# Nanobody variants against a DUF2059 domain-containing protein

The target is a DUF2059 domain-containing protein from Actinomycetes.

Target sequence: MTQTLNAILLDPTRRPAVVTDLQTLVDQEVSDSGGVSGAVIKTGYATVKKVKPGIVTSAVDKMLPDFATALEPFYADYRASAGTDFGAYLSARPAEAANALLGVSDSRANGSSSEAIKKVYAKLRPQGQKNVEEALPRLGRLIDQHAKG

Starting nanobody, numbered sequentially along the chain: EVQLVESGGGLVQAGGSLRLFCAASGFDFDLSVMAWLRQAPGKRREWVADIDTDGNTNYADSVKDRFTISRDNAKNTVSLQMNSLKPEDTAIYFCARIPPELDEDFVFLLLPYTYWGQGTQVTVSS

Predicted starting complex, target first:
């Protein structure tokens, strides 16, 4: 039986667990960040969580439908292949996958009335792409896990 | 290179006042939300105050009506006027740059924008 990412990830009985697992994924990616870039990300993550508690969970939940839509073509092609690891599939085309996911936030930044957001977003977009690329293995495995259940 | 340099800390008697300063360089200061955080010995870092790009301010309940955050975009400085100081205000105070807007749409992409300085010690004697 072939299911869409929408059907897998947004099922009302499954969605709370998906959101929780995605929050855990973000925690893990931040924890594993290294070097000077990783220190900045860890500091930013800790600061954001203190300034606005709950924001990470809210962000994951709000963006999940658009992320599922953005990844749907990748998942459909993956299911048609002999692959068994969606994380490996996405990581083989990291720029394509990362840019599809960032297209969601690109649209929201483009629609923002805040010039400060637009300018800061444009400056950070290249780093955002690299961060998403590094998260693709965990993201794909998370999706495979939920697709089984 | 981003730099935030805090100054103005020191020893003060309870009931006294201090003014902290933060000199910022290496980034677009007028596009940044600025904040003061503090960390008392053996305790977690605590948000104290922030000021957005339009000058709107927010304060922790523990310092409200006693502390005033302000910014000078021409000099790239943020300051914290601290009045009616109490021994529990004893801490290292950090100046911080935080993302310009903390909402669900951008929080993950703006994480690298956060930065803080080395801090300045404030000690309030009883």

All structures and all effects of edits are computed predictions, not measurements.

## CDR3 and the target's helices

The predicted verdict on Tyr113→Gly is greatly reduced binding compared with the starting design, which is the current lead. In the binder's CDR3 loop, Tyr113 rests against target Val120 and Leu124, and without it the nanobody cannot be placed reliably. Glycine removes the ring and loosens the backbone, either of which could explain the loss.

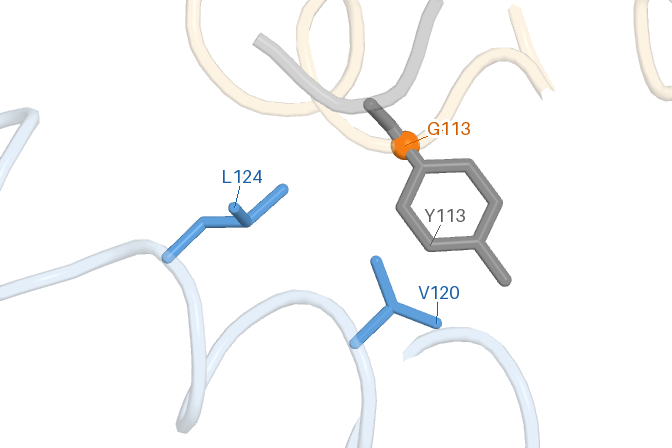
Tyr113→Gly beside target Val120 and Leu124, with the old side chain gray, the new residue orange and the target's residues blue. Dashes in these pictures mark polar contacts in a single prediction; some don't hold up in repeat predictions, and the text doesn't count them.

Against the target, the Leu102→Val form is predicted to perform on a par with the current lead, which stays. This CDR3 residue keeps its backbone hydrogen bond to target Lys52 but no longer reaches Val48 or Val51, and binder Leu31 loses target Lys119. Those side-chain contacts appear dispensable here.

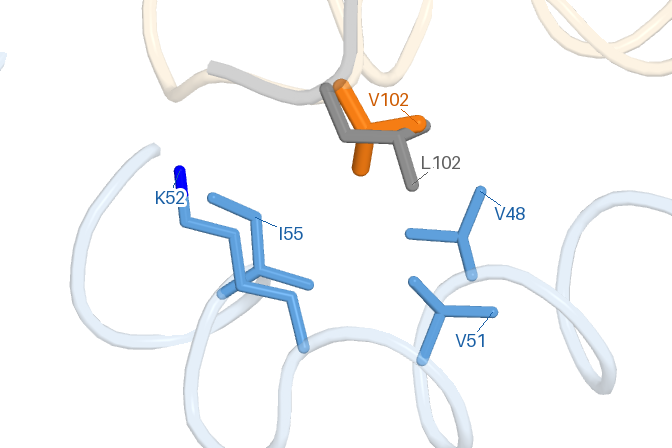
Binder Leu102→Val with target Val48, Val51, Lys52 and Ile55.

Relative to the current lead, Ile98→Thr with Leu109→Phe seems to disfavor modelled complex formation. Within CDR3, Ile98 only grazes target Thr47, while Leu109 meets target Tyr121 and Gly128. The variant has no dependable docking geometry and is dropped. Added polarity at 98 or added bulk at 109 could be responsible.

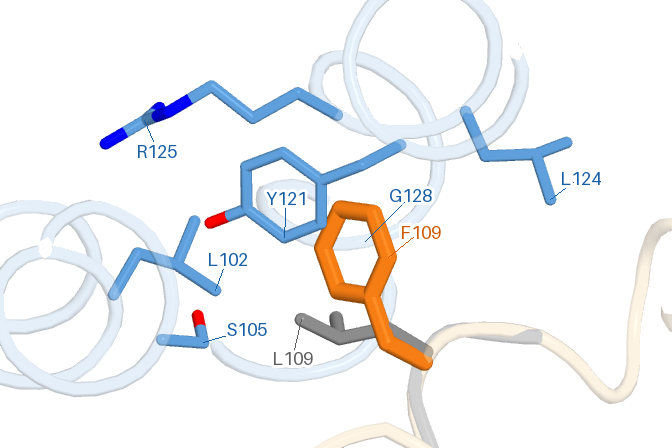
Binder Leu109→Phe with target Leu102, Ser105, Tyr121, Leu124, Arg125 and Gly128.

For Pro112→Phe, the computed verdict is much weaker binding. The CDR3 proline touches target Ile41 and Gln127, whereas the variant's placement is uncertain. Proline may hold a useful bend in the loop, or the site may lack room for a phenyl ring. Pro112 stays.

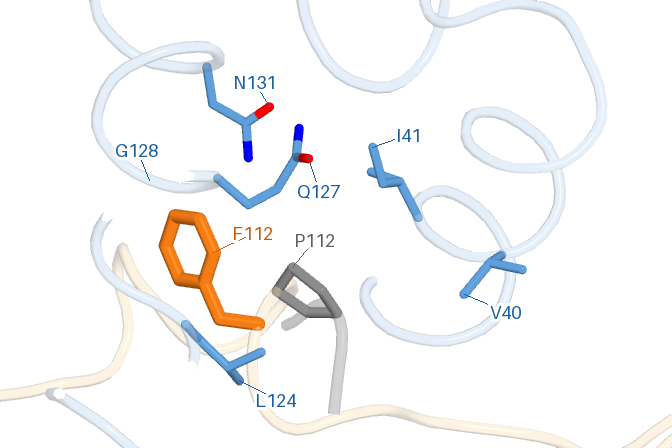
Pro112→Phe with target residues including Ile41, Leu124 and Gln127.

The Ile98→Ser form is expected to perform far worse against the target than the current lead, and yields no trustworthy complex. Isoleucine's marginal contact with target Thr47 does not explain so large an effect. A hydrophobic side chain may support the base of CDR3, which would also fit the earlier threonine variant.

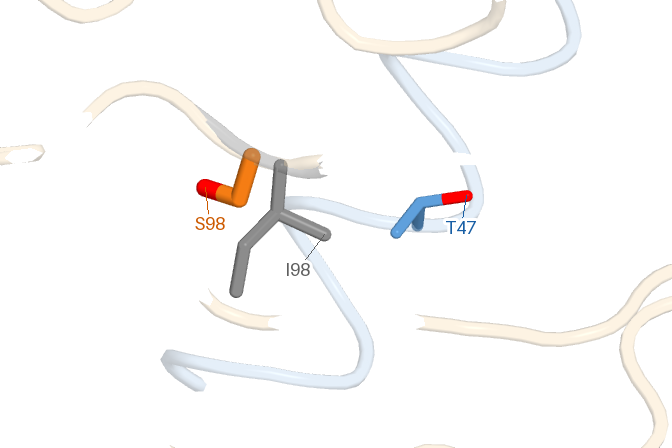
Ile98→Ser near target Thr47.

Relative to the current lead, Leu109→Val seems to strongly favor complex formation in the prediction. Valine keeps the contact with target Tyr121 and exchanges Gly128 for Leu124. Binder Glu101 and Asp103 gain salt bridges to target Arg108, and binder Pro100 reaches target Ala116, though binder Leu102 loses target Val51. The shorter, branched side chain may let the whole loop seat better. This variant becomes the current lead.

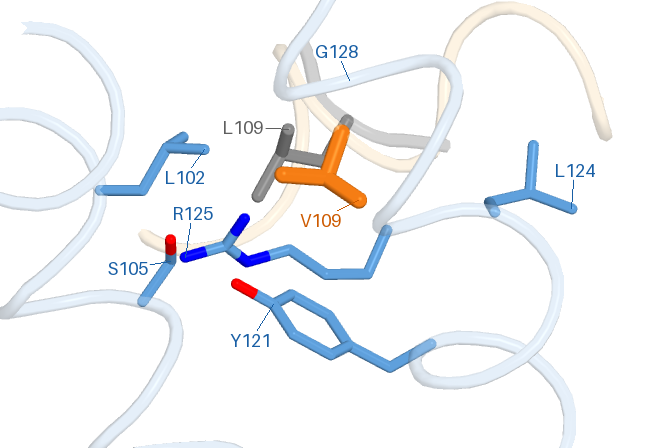
Binder Leu109→Val with target Leu102, Ser105, Tyr121, Leu124, Arg125 and Gly128.

The verdict on Pro100→Val is sharply reduced predicted binding. In the current lead, this CDR3 proline lies against target Ala116, Ile117 and Val120; with valine, no reliable arrangement emerges. Since valine is also nonpolar, proline's shape or backbone restraint probably matters, and it is retained.

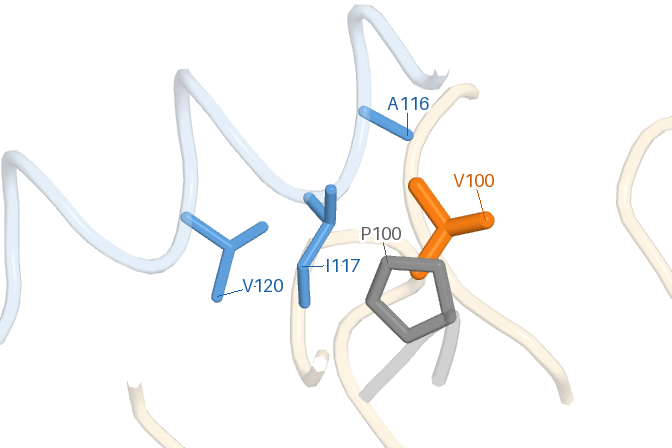
Pro100→Val, laid onto the earlier design's pose, with target Ala116, Ile117 and Val120.

## CDR1 and the aromatic residues of CDR3

The form carrying Leu31→Ile and Phe108→Tyr is predicted to perform far worse than the current lead. In CDR1, Leu31 spans target Ala116, Lys119 and Val120, but isoleucine reaches only Ala116. In CDR3, Phe108 occupies a hydrophobic pocket of target Val26, Val56, Ala59, Val60 and Met63. Tyrosine hydrogen-bonds to the Val56 backbone but loses Val60 and Met63, and binder Glu101 loses its salt bridge. Either edit could be at fault, and neither is kept.

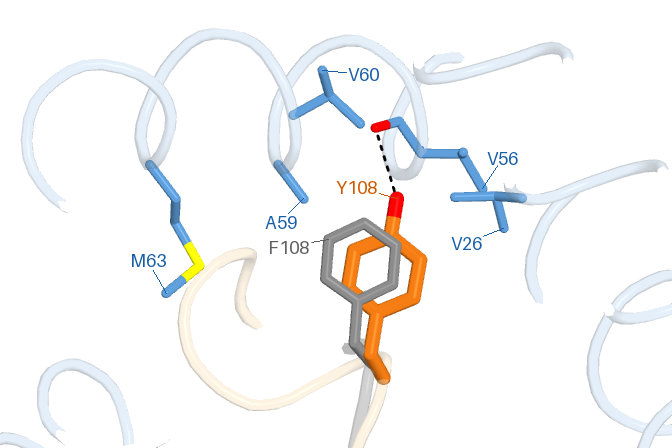
Phe108→Tyr with target Val26, Val56, Ala59, Val60 and Met63.

Compared with the current lead, Leu31→Gln appears to strongly disfavor the modelled complex. Glutamine finds no lasting partner, and the nanobody shifts: binder Val33 meets target Val51, while binder Pro100 leaves target Ala116, Ile117 and Val120. A polar amide seems a poor substitute for leucine in anchoring this edge of the interface.

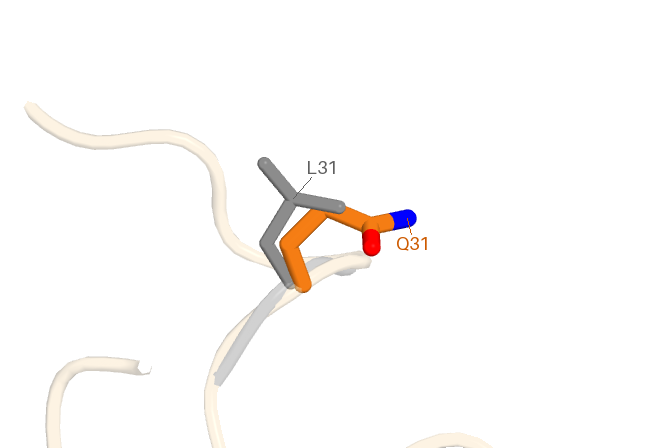
Leu31→Gln, with the old binder laid onto the new pose and no target residue near enough to be drawn.

The computed verdict on Phe108→Lys is reduced binding. Lysine makes no consistent contact with the pocket that the ring filled. Binder Glu104 also loses a hydrogen bond to target Ser58, and binder Leu110 loses target Leu124. Burying a charge among nonpolar side chains is costly, which probably keeps lysine out. Phe108 stays.

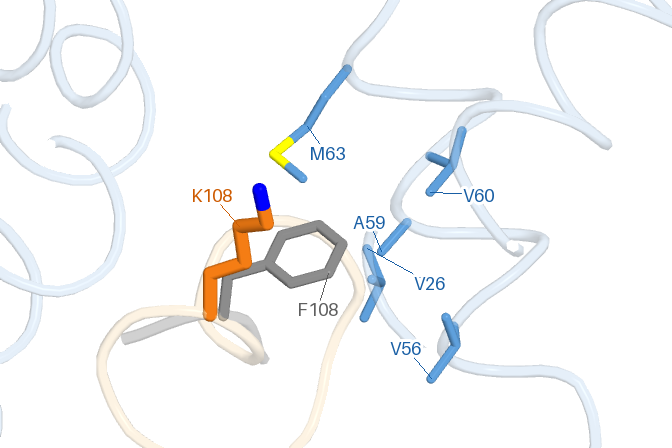
Phe108→Lys with target Val26, Val56, Ala59, Val60 and Met63.

Against the target, the form with Phe106→Leu and Tyr113→Glu is expected to fare far worse than the current lead. Binder Phe106 normally meets target Arg108, Ala109, Ile117 and Tyr121, while binder Tyr113 covers target Val120 and Leu124. With both rings gone, the binding mode is unresolved. The earlier glycine variant makes position 113 a plausible cause, but the two effects cannot be separated.

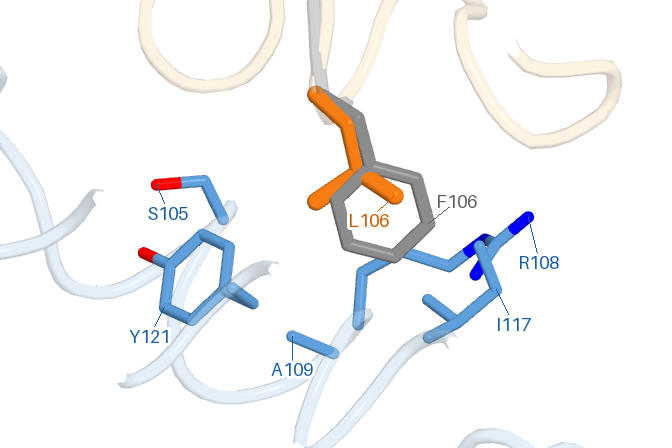
Phe106→Leu with target Ser105, Arg108, Ala109, Ile117 and Tyr121.

Relative to the current lead, Leu31→Phe is predicted to disfavor complex formation. The ring retains target Ala116 and Lys119 but misses Val120. Binder Pro100 loses target Ile117, and binder Glu101 loses its bridge to target Arg108. Hydrophobicity alone seems insufficient at position 31, so leucine's shape probably counts too, and it remains.

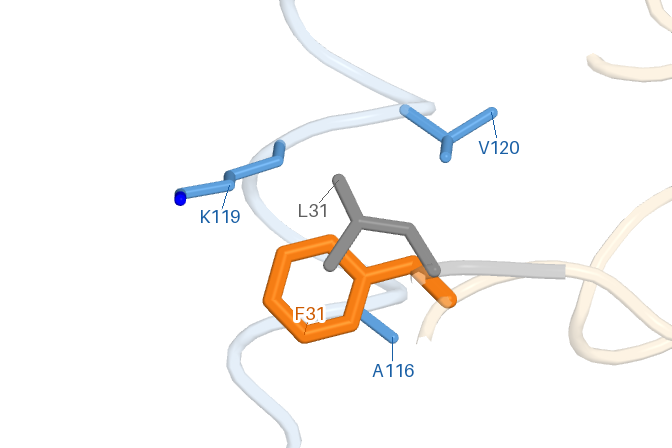
Leu31→Phe with target Ala116, Lys119 and Val120.

## The flanks and middle of CDR3

The predicted verdict on Ile98→Leu with Leu110→Phe is improved binding. Position 98 touches target Val51 both before and after, while position 110 keeps target Tyr121 and trades Leu124 for Val120. Binder Phe106 gains target Ser105, and binder Leu111 and Pro112 gain target Ile41, although the Glu101 salt bridge disappears. Better nonpolar packing may outweigh that loss, but neither edit can be credited alone. Both enter the current lead.

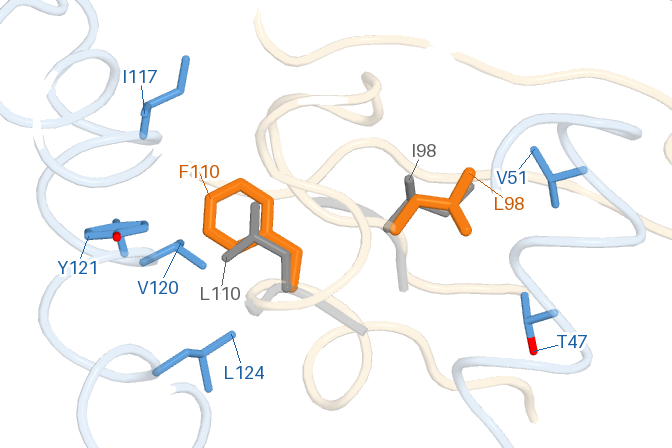
Leu110→Phe and Ile98→Leu with target Thr47, Val51, Ile117, Val120, Tyr121 and Leu124.

The Thr114→Ile form is computed to perform better against the target than the current lead. Threonine hydrogen-bonds to the backbone of target Gly44 and touches Thr47; isoleucine gives up the bond and lies against both residues. Among other adjustments, binder Phe110 gains target Leu124, and the binder's framework residue Trp116 shifts its packing from target Thr47 to Thr43. Added nonpolar surface seems to suit this helix face, and the edit is carried forward.

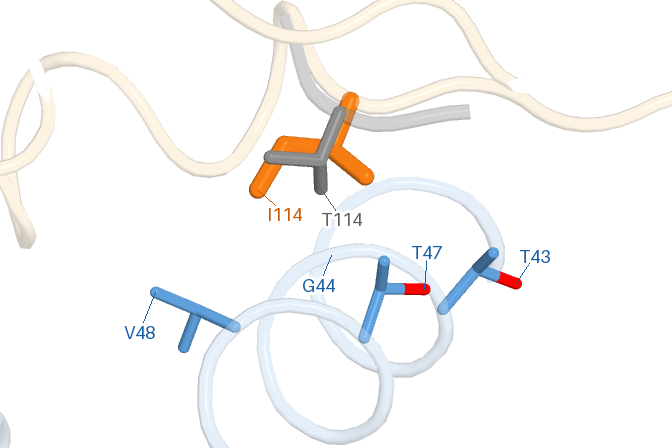
Thr114→Ile with target Thr43, Gly44, Thr47 and Val48.

Relative to the current lead, Phe106→Asp seems to heavily disfavor the predicted complex. Aspartate forms a salt bridge with target Arg108, as does binder Glu101, but the ring's contacts with target Ser105, Ala109, Ile117 and Tyr121 vanish. Charge pairing apparently cannot replace that broad packing, so Phe106 stays.

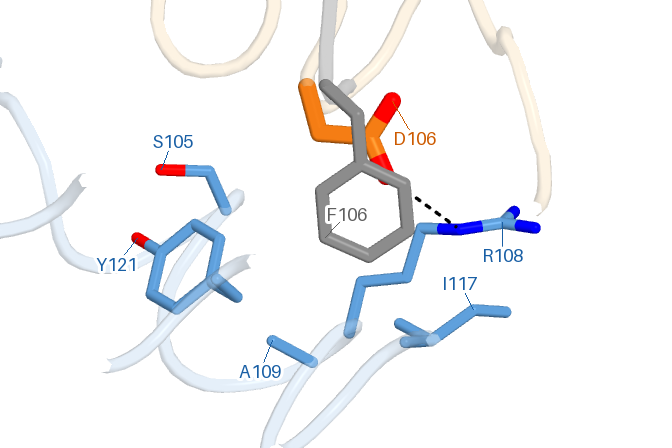
Phe106→Asp with target Ser105, Arg108, Ala109, Ile117 and Tyr121.

## The whole interface

The best design overall carries Ile98→Leu, Leu109→Val, Leu110→Phe and Thr114→Ile. Its interface is modelled with confidence, and it is predicted to bind far better than the start.

Final sequence: EVQLVESGGGLVQAGGSLRLFCAASGFDFDLSVMAWLRQAPGKRREWVADIDTDGNTNYADSVKDRFTISRDNAKNTVSLQMNSLKPEDTAIYFCARLPPELDEDFVFVFLPYIYWGQGTQVTVSS

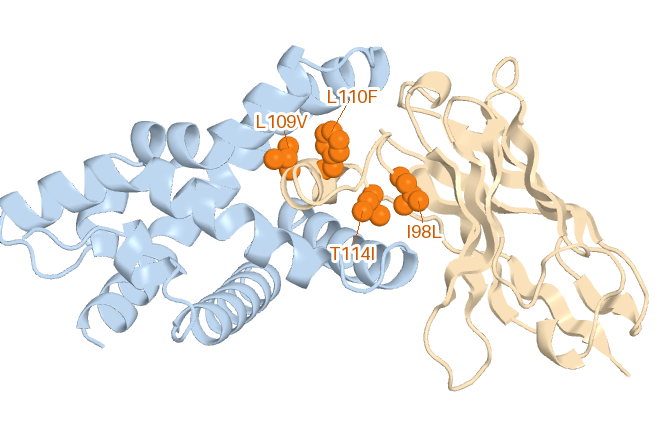
The final complex, with the target pale blue, the binder pale orange and the side chains that differ from the start as orange spheres.

The predictions favor a largely hydrophobic CDR3 spread across the target's helices. They prefer binder Phe108 in the pocket around target Val56 and Val60, binder Phe106 against target Ile117 and Tyr121, and binder Tyr113 over target Val120 and Leu124. Acidic binder residues complement this core: Asp103 and Asp105 pair with target Arg108, and Asp105 also with target Lys62, though neither was edited.

Elsewhere on the binder, the predictions favor leucine at 31, prolines at 100 and 112, a compact valine at 109 and isoleucine at 114. Leu98 and Phe110 are supported as a pair, and position 102 tolerates valine. They argue against exchanging the aromatic anchors for charged residues or glycine, even when a salt bridge results, and against replacing the prolines, placing polar side chains at 31 or 98, or putting phenylalanine at 31.